# Editing a nanobody against an SseB domain protein

The target is an SseB protein N-terminal domain-containing protein from Pseudonocardiales, possibly a single domain of it. Its site combines an acidic helix, the following loop and a hydrophobic strand.

Target sequence: MEDRPVIPPMVYLACDSVDGDDFIVHVRATKDDERAVFVYSAYDRLLNCCGPHQRWVVLPTRNLERVAEHVHFDMILIDIEMPEELRRKAA

Starting nanobody: QVQLQESGGGLVQPGGSLRLSCAASGSIFDFLKLGWYRQPPGKQREWVATITRSGSTLYADSVKGRFAISRDNAKNTVYLQMNDLKPEDTAVYYCNALSLSSSSWGQGTQVTVSS

Predicted complex (target, then binder):
Amino acid sequence: MEDRPVIPPMVYLACDSVDGDDFIVHVRATKDDERAVFVYSAYDRLLNCCGPHQRWVVLPTRNLERVAEHVHFDMILIDIEMPEELRRKAA
Amino acid sequence: QVQLQESGGGLVQPGGSLRLSCAASGSIFDFLKLGWYRQPPGKQREWVATITRSGSTLYADSVKGRFAISRDNAKNTVYLQMNDLKPEDTAVYYCNALSLSSSSWGQGTQVTVSS
Repeated sequence: MEDRPVIPPMVYLACDSVDGDDFIVHVRATKDDERAVFVYSAYDRLLNCCGPHQRWVVLPTRNLERVAEHVHFDMILIDIEMPEELRRKAA
Repeated sequence: QVQLQESGGGLVQPGGSLRLSCAASGSIFDFLKLGWYRQPPGKQREWVATITRSGSTLYADSVKGRFAISRDNAKNTVYLQMNDLKPEDTAVYYCNALSLSSSSWGQGTQVTVSS
């Protein structure tokens, strides 16, 4: 049995802001100066992991390469709970 | 899991140049991006440069205009050309390959810039 994770063809990318086609990706630095982006395999998982106020865009998974052209990140966290202190509050 | 091995480090005088290589044990085409990082003595590892599958590049401000990242998919190799080297560039340099499911790191190569 292969132990590789299943990668969906479309992902929800957590964002700090979304304005039409323009978005600012949420990037979190770890203590080792590694920068992470958060992606989710389904809306329900995004809601459960990030809460109801998290902004997001849906994009084909291969398009994360295009995000990488403009935003430095070292890791992609898939379906990982957003730490409470990072969660958005109601607007 | 792709294995990465850096080479090309060494001792160089200020103003000199070095070219680092990062050889991969498998195809580098499948990675979103490839990058170079460095860890100066007594400091945290810091990002240096990134190259995407399409060839787009990003650089840390401290190295812009002096360093150039490139890739050769046929040789499964990533390069870092370092010019106008300064003492503060002294560090262990690491190669990194990022996919959706994993992040792979090399063992590092030492670069020392000293007169």

Nothing here is measured in a lab: structures and outcomes alike are computed. Numbering is sequential along each chain.

Initially, the binder's CDR1 touches target L64, E65 and F73, while CDR2 faces target E65 and E69. CDR3 packs against target I7, T61 and F73 through I76, and the framework reaches target E34, H72 and D74. Each step edits the parent, the best binder so far.

## Step 1: K33→Y, S54→Y

What verdict would you give this pair?

Result: Very unfavourable; predicted binding drops sharply. In the parent, K33 hydrogen-bonds to target F73's backbone, and S54 to target E65 and E69. The variant cannot be placed reliably, perhaps because tyrosine crowds these contacts.

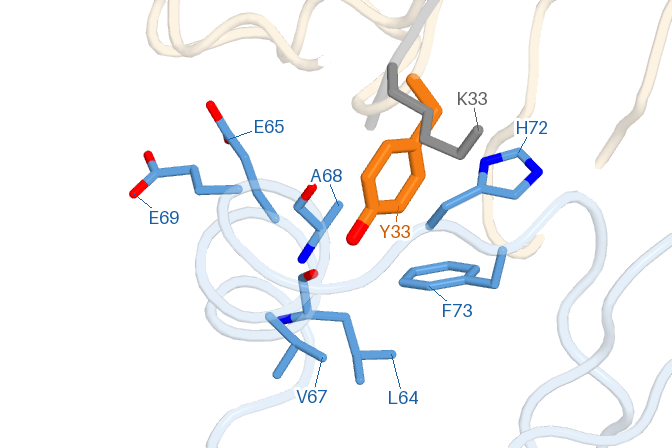
K33→Y overlaid on the parent's pose near target A68 and F73, with the old side chain gray, the new orange and target residues blue. These views use one predicted model apiece and draw its polar contacts as dashes; the description keeps to bonds found in a majority of the models.

## Step 2: T52→K, L100→N

Does this variant retain less affinity than the parent?

Result: Yes, it is predicted to retain far less. Binder T52 ordinarily rests on target A68 and E69, and binder L100 on target I7 and T61. No convincing pose emerges; lysine may be too long, or asparagine too polar.

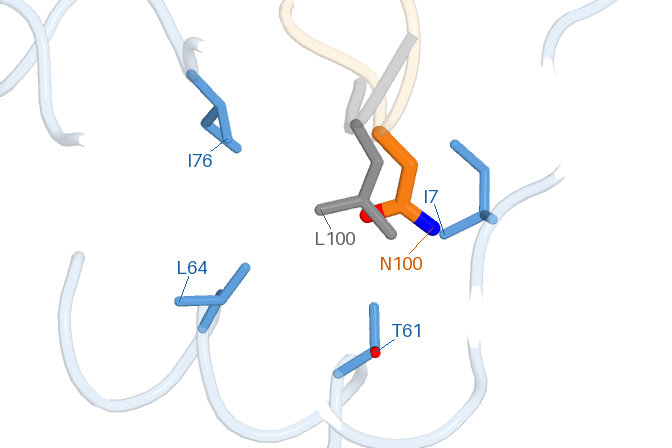
L100→N overlaid on the parent's pose near target I7 and T61.

## Step 3: L58→V, L100→K

How does this pair fare against the parent?

Result: It fares far worse in the prediction, with no dependable pose. Valine may fall short of target E69 and H70, which binder L58 touches, while lysine brings charge toward hydrophobic target I7.

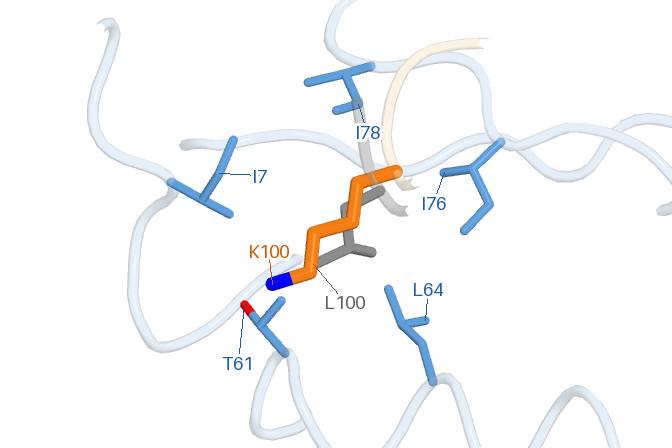
L100→K beside target I7, T61 and L64.

## Step 4: S56→A, L100→V

What is your verdict on these edits?

Result: Favourable; predicted binding goes up. Binder A56 still touches target E69. Binder V100 keeps target I7 and T61 and adds L64, I76 and I78, although some contacts elsewhere lapse. Compact valine may settle better into this hydrophobic patch, but neither edit is isolated. Both carry forward.

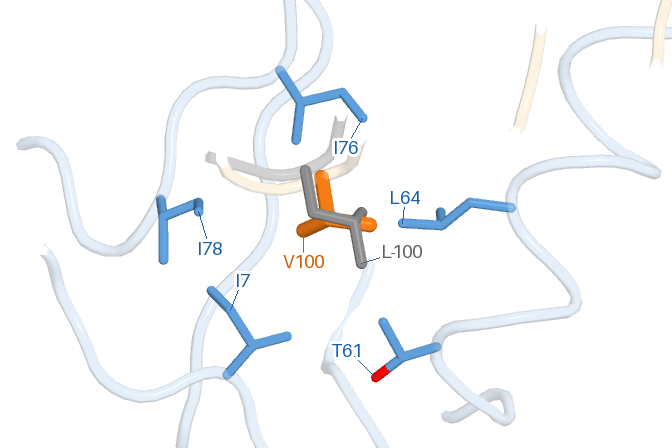
L100→V among target I7, T61, L64, I76 and I78.

## Step 5: R53→K, A56→R

Is affinity lower than the parent's?

Result: Yes, predicted affinity is lower. Binder K53 keeps the salt bridge to target E65, and binder R56 bonds to target E69's backbone. However, binder positions 53 and 54 lose their backbone hydrogen bonds to target E65, suggesting that CDR2 shifts.

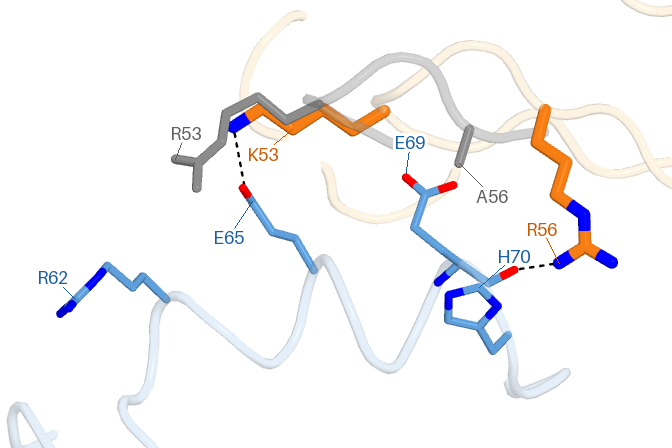
R53→K and A56→R near target E65 and E69.

## Step 6: R53→F, L98→I

How would you say this variant fares?

Result: Far worse, as modelled. Binder F53 keeps the backbone bond to target E65 but cannot form the salt bridge. Binder I98 trades target F73 and M75 for D74, and binder V100 loses target T61 and L64. Either edit could be responsible.

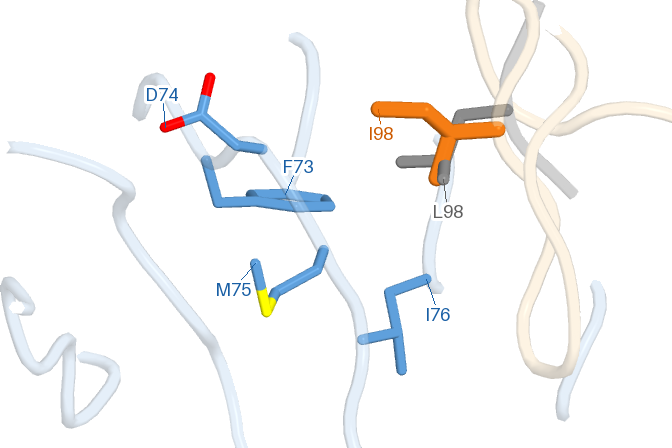
L98→I beside target F73 through I76.

## Step 7: K33→Q, S101→L

How would you judge this pair?

Result: Very unfavourable; computed binding falls steeply, and placement is uncertain. In the parent, S101 touches target I7 and K33 bonds to target F73's backbone. Shorter, neutral glutamine may not sustain that bond.

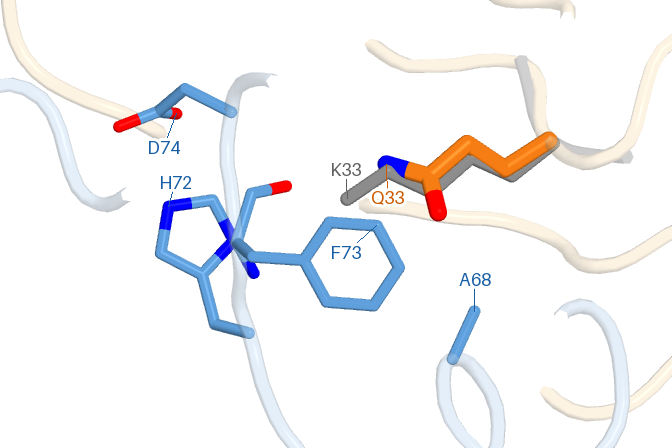
K33→Q overlaid on the parent's pose near target H72 and F73.

## Step 8: T50→L, L58→Q

Do these edits cost affinity?

Result: Yes, the predicted loss is large, with no trustworthy pose. The parent's T50 only grazes target H72, and its L58 lies against target E69. Extra bulk at the first position or polarity at the second may fit poorly.

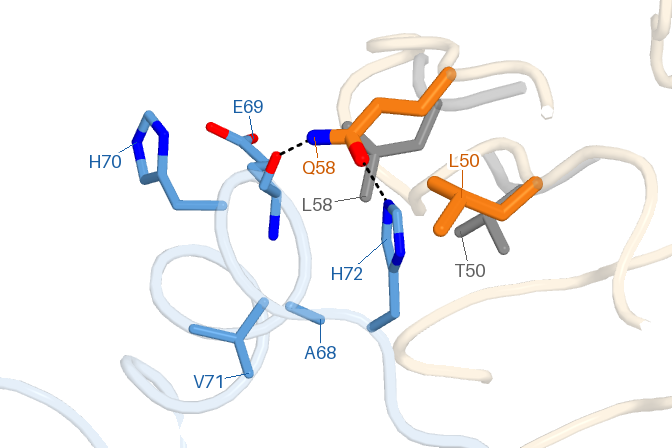
T50→L and L58→Q near target E69 and H72.

## Step 9: L32→F, R53→N

How does this variant compare with the parent?

Result: It is predicted to fare far worse, and its pose is unresolved. Phenylalanine enlarges a side chain resting on target E65 and F73. Asparagine cannot supply binder R53's salt bridge to target E65, a plausible cost.

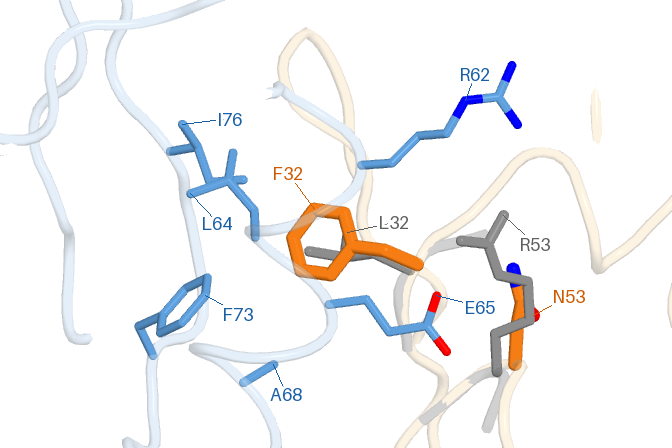
L32→F and R53→N near target E65 and F73.

## Step 10: R53→E, S54→Y

What verdict do these edits earn?

Result: Very unfavourable; predicted binding plunges, leaving no reliable pose. Both original residues bond to target E65. Glutamate probably repels it, and tyrosine may crowd the helix.

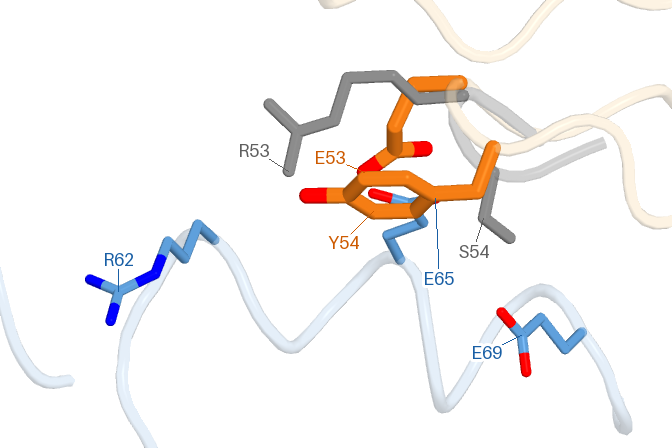
R53→E and S54→Y overlaid on the parent's pose near target E65 and E69.

## Step 11: F29→T, S99→G

Does this variant hold less affinity?

Result: No, it is predicted to hold more. Before and after, binder position 29 has no steady contact and position 99 only brushes target I76. Binder V100 loses its packing against that residue. The contacts do not explain the gain. Both edits carry forward.

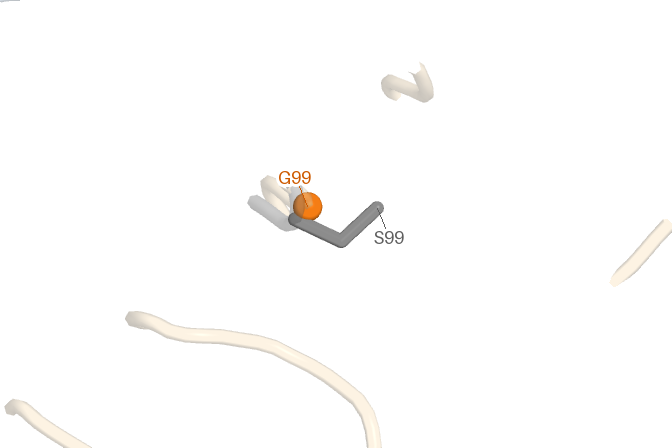
S99→G, with no target residue close enough to draw.

## Step 12: K33→W, L58→R

How does this pair fare?

Result: Far worse by prediction, without a settled pose. Tryptophan may disrupt binder K33's bond to target F73, while arginine adds charge where binder L58 skims target A68, E69, V71 and H72.

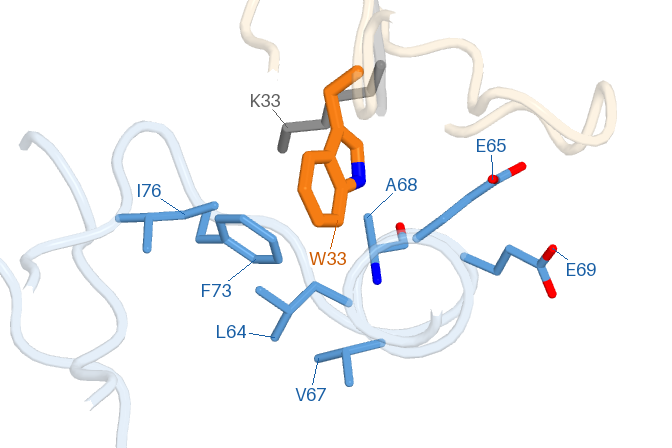
K33→W overlaid on the parent's pose near target A68 and F73.

## Step 13: L32→S, T50→I, R53→N, L58→Y

What verdict would you give this combination?

Result: Very unfavourable; modelled binding drops greatly, and no clear pose appears. The parent's T50 and L58 touch the target only lightly. Likelier costs are losing binder L32's packing against target E65, F73 and I76, or binder R53's salt bridge.

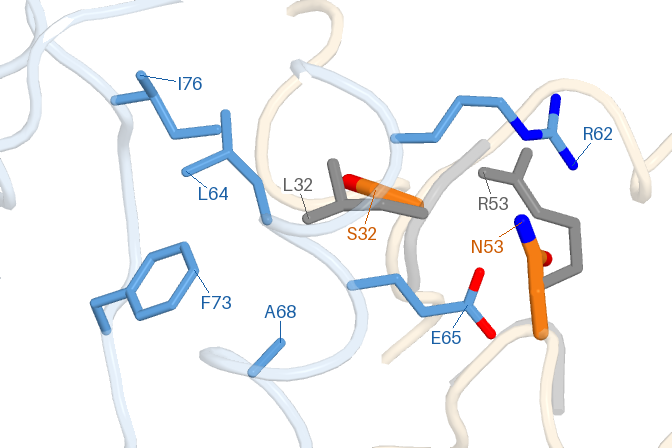
L32→S and R53→N overlaid on the parent's pose near target E65, F73 and I76.

## Step 14: L32→F, R53→K

Is less affinity retained here?

Result: Yes, far less is predicted. Binder F32 adds target L64 and A68 to leucine's contacts, while binder K53 keeps the backbone bond to target E65 but loses the salt bridge. Wider packing does not guarantee a better design.

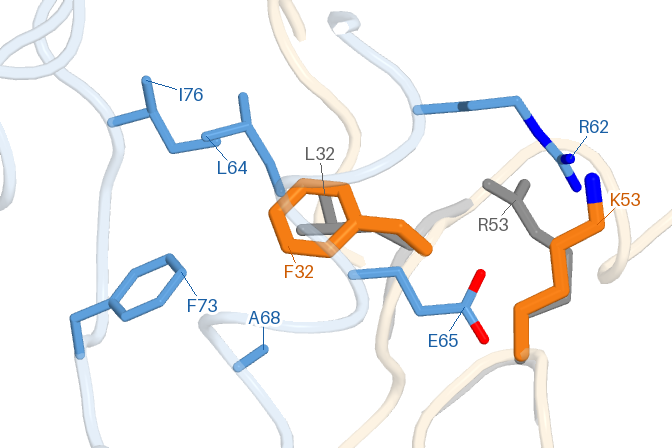
L32→F and R53→K near target L64, E65 and A68.

## Step 15: L34→F, L58→M, S101→T, S103→R

How does this combination fare?

Result: It fares better in the prediction. Where serine has no steady contact, binder R103 forms a salt bridge with target E34, bonds to target D74's backbone and packs against D74 and M75. Binder R45 gives up its own bridge to target E34.

Flexible binder M58 turns a light touch into packing against target H70, V71 and H72. Binder T101 keeps target I7, and binder position 34 stays off the interface. The new contacts plausibly help, though no edit is isolated. All four carry forward.

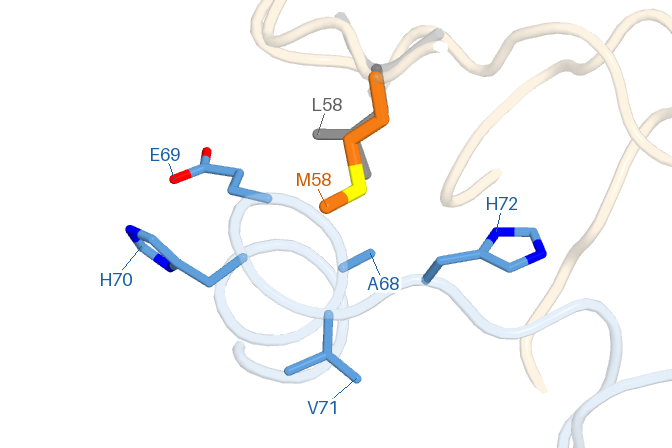
L58→M beside target H70, V71 and H72.

## Step 16: A56→S, V100→I

What is your verdict here?

Result: Neutral; predicted binding is about flat. Binder position 56 still touches target E69, and position 100 still meets target I7, T61 and L64. Both seem to tolerate conservative swaps. The parent stays.

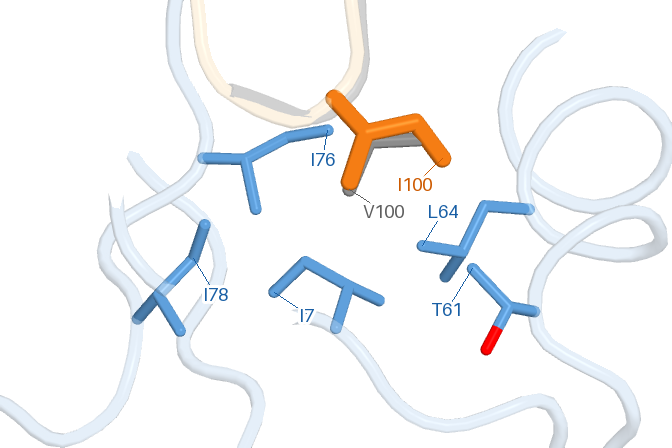
V100→I near target I7, T61 and L64.

## Step 17: T52→F, S54→P

Does this pair leave less affinity?

Result: Yes, far less by prediction, with no credible pose. Phenylalanine may not fit where binder T52 meets target A68 and E69. Proline lacks the backbone NH that binder S54 probably donates to target E65.

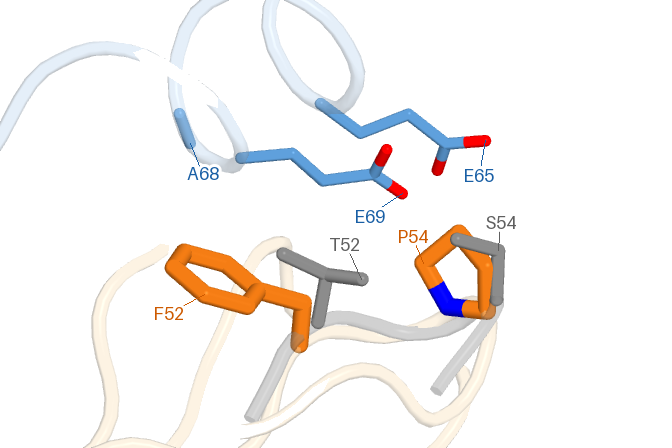
T52→F and S54→P near target E65, A68 and E69.

## Step 18: S54→G, L98→H

How does this variant fare beside the parent?

Result: It is predicted to fare better. Binder G54 loses the hydrogen bond to target E69 but keeps the backbone bond to E65. Binder H98 gives up packing against target F73 and D74, bonds to D74's backbone and lies against M75 and I76. Histidine may suit this strand by offering both a ring and a hydrogen bond. Binder T101 gains target I76, while binder V100 and R103 lose some packing. Both edits are kept.

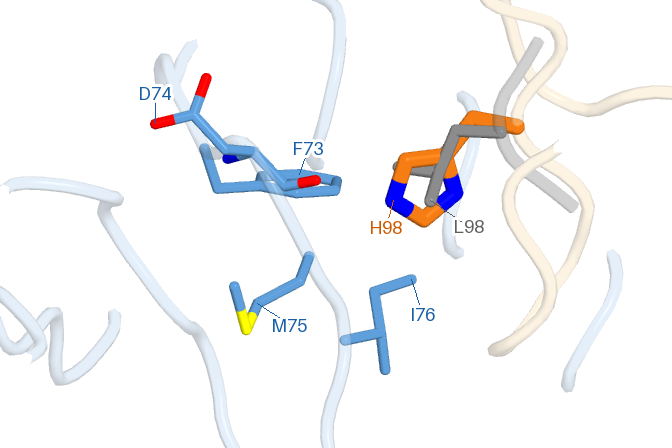
L98→H beside target D74, M75 and I76.

## What this target wants

Step 18 gives the best design overall, predicted to bind far better than the start, with a confidently modelled interface. It carries F29→T, L34→F, S54→G, S56→A, L58→M, L98→H, S99→G, L100→V, S101→T and S103→R.

Final sequence: QVQLQESGGGLVQPGGSLRLSCAASGSITDFLKFGWYRQPPGKQREWVATITRGGATMYADSVKGRFAISRDNAKNTVYLQMNDLKPEDTAVYYCNAHGVTSRSWGQGTQVTVSS

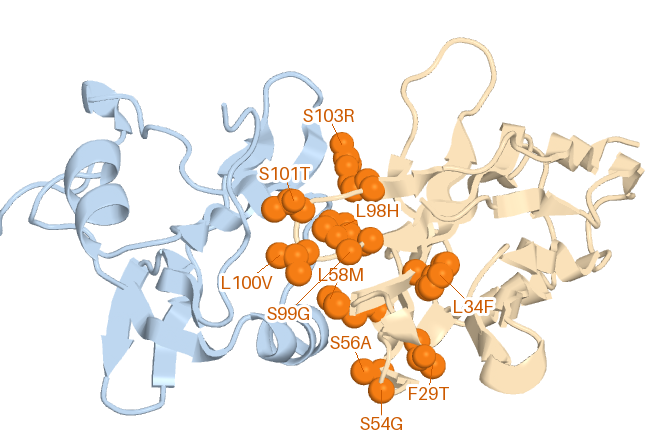
The final complex, target pale blue and binder pale orange, with side chains changed from the start as orange spheres.

Because edits come in groups, individual preferences are inferences. At the acidic helix, the predictions favour binder R53 against target E65, with small residues at binder positions 52, 54 and 56 and the backbone bonds intact. Around the target's V71 to D74 loop, they favour binder K33 for backbone bonding, M58 for flexible packing and L32 nearby, supported by the unedited aromatics Y37 and W47.

Along the strand, they favour binder H98 and R103 bonding to target D74's backbone, with the arginine also pairing with target E34. Valine or isoleucine at binder position 100 suits the patch around target I7.

In the binder, the predictions argue against replacing L32, K33 or R53, adding bulk at 50, 52, 54 or 56, placing proline at 54, or making 100 polar.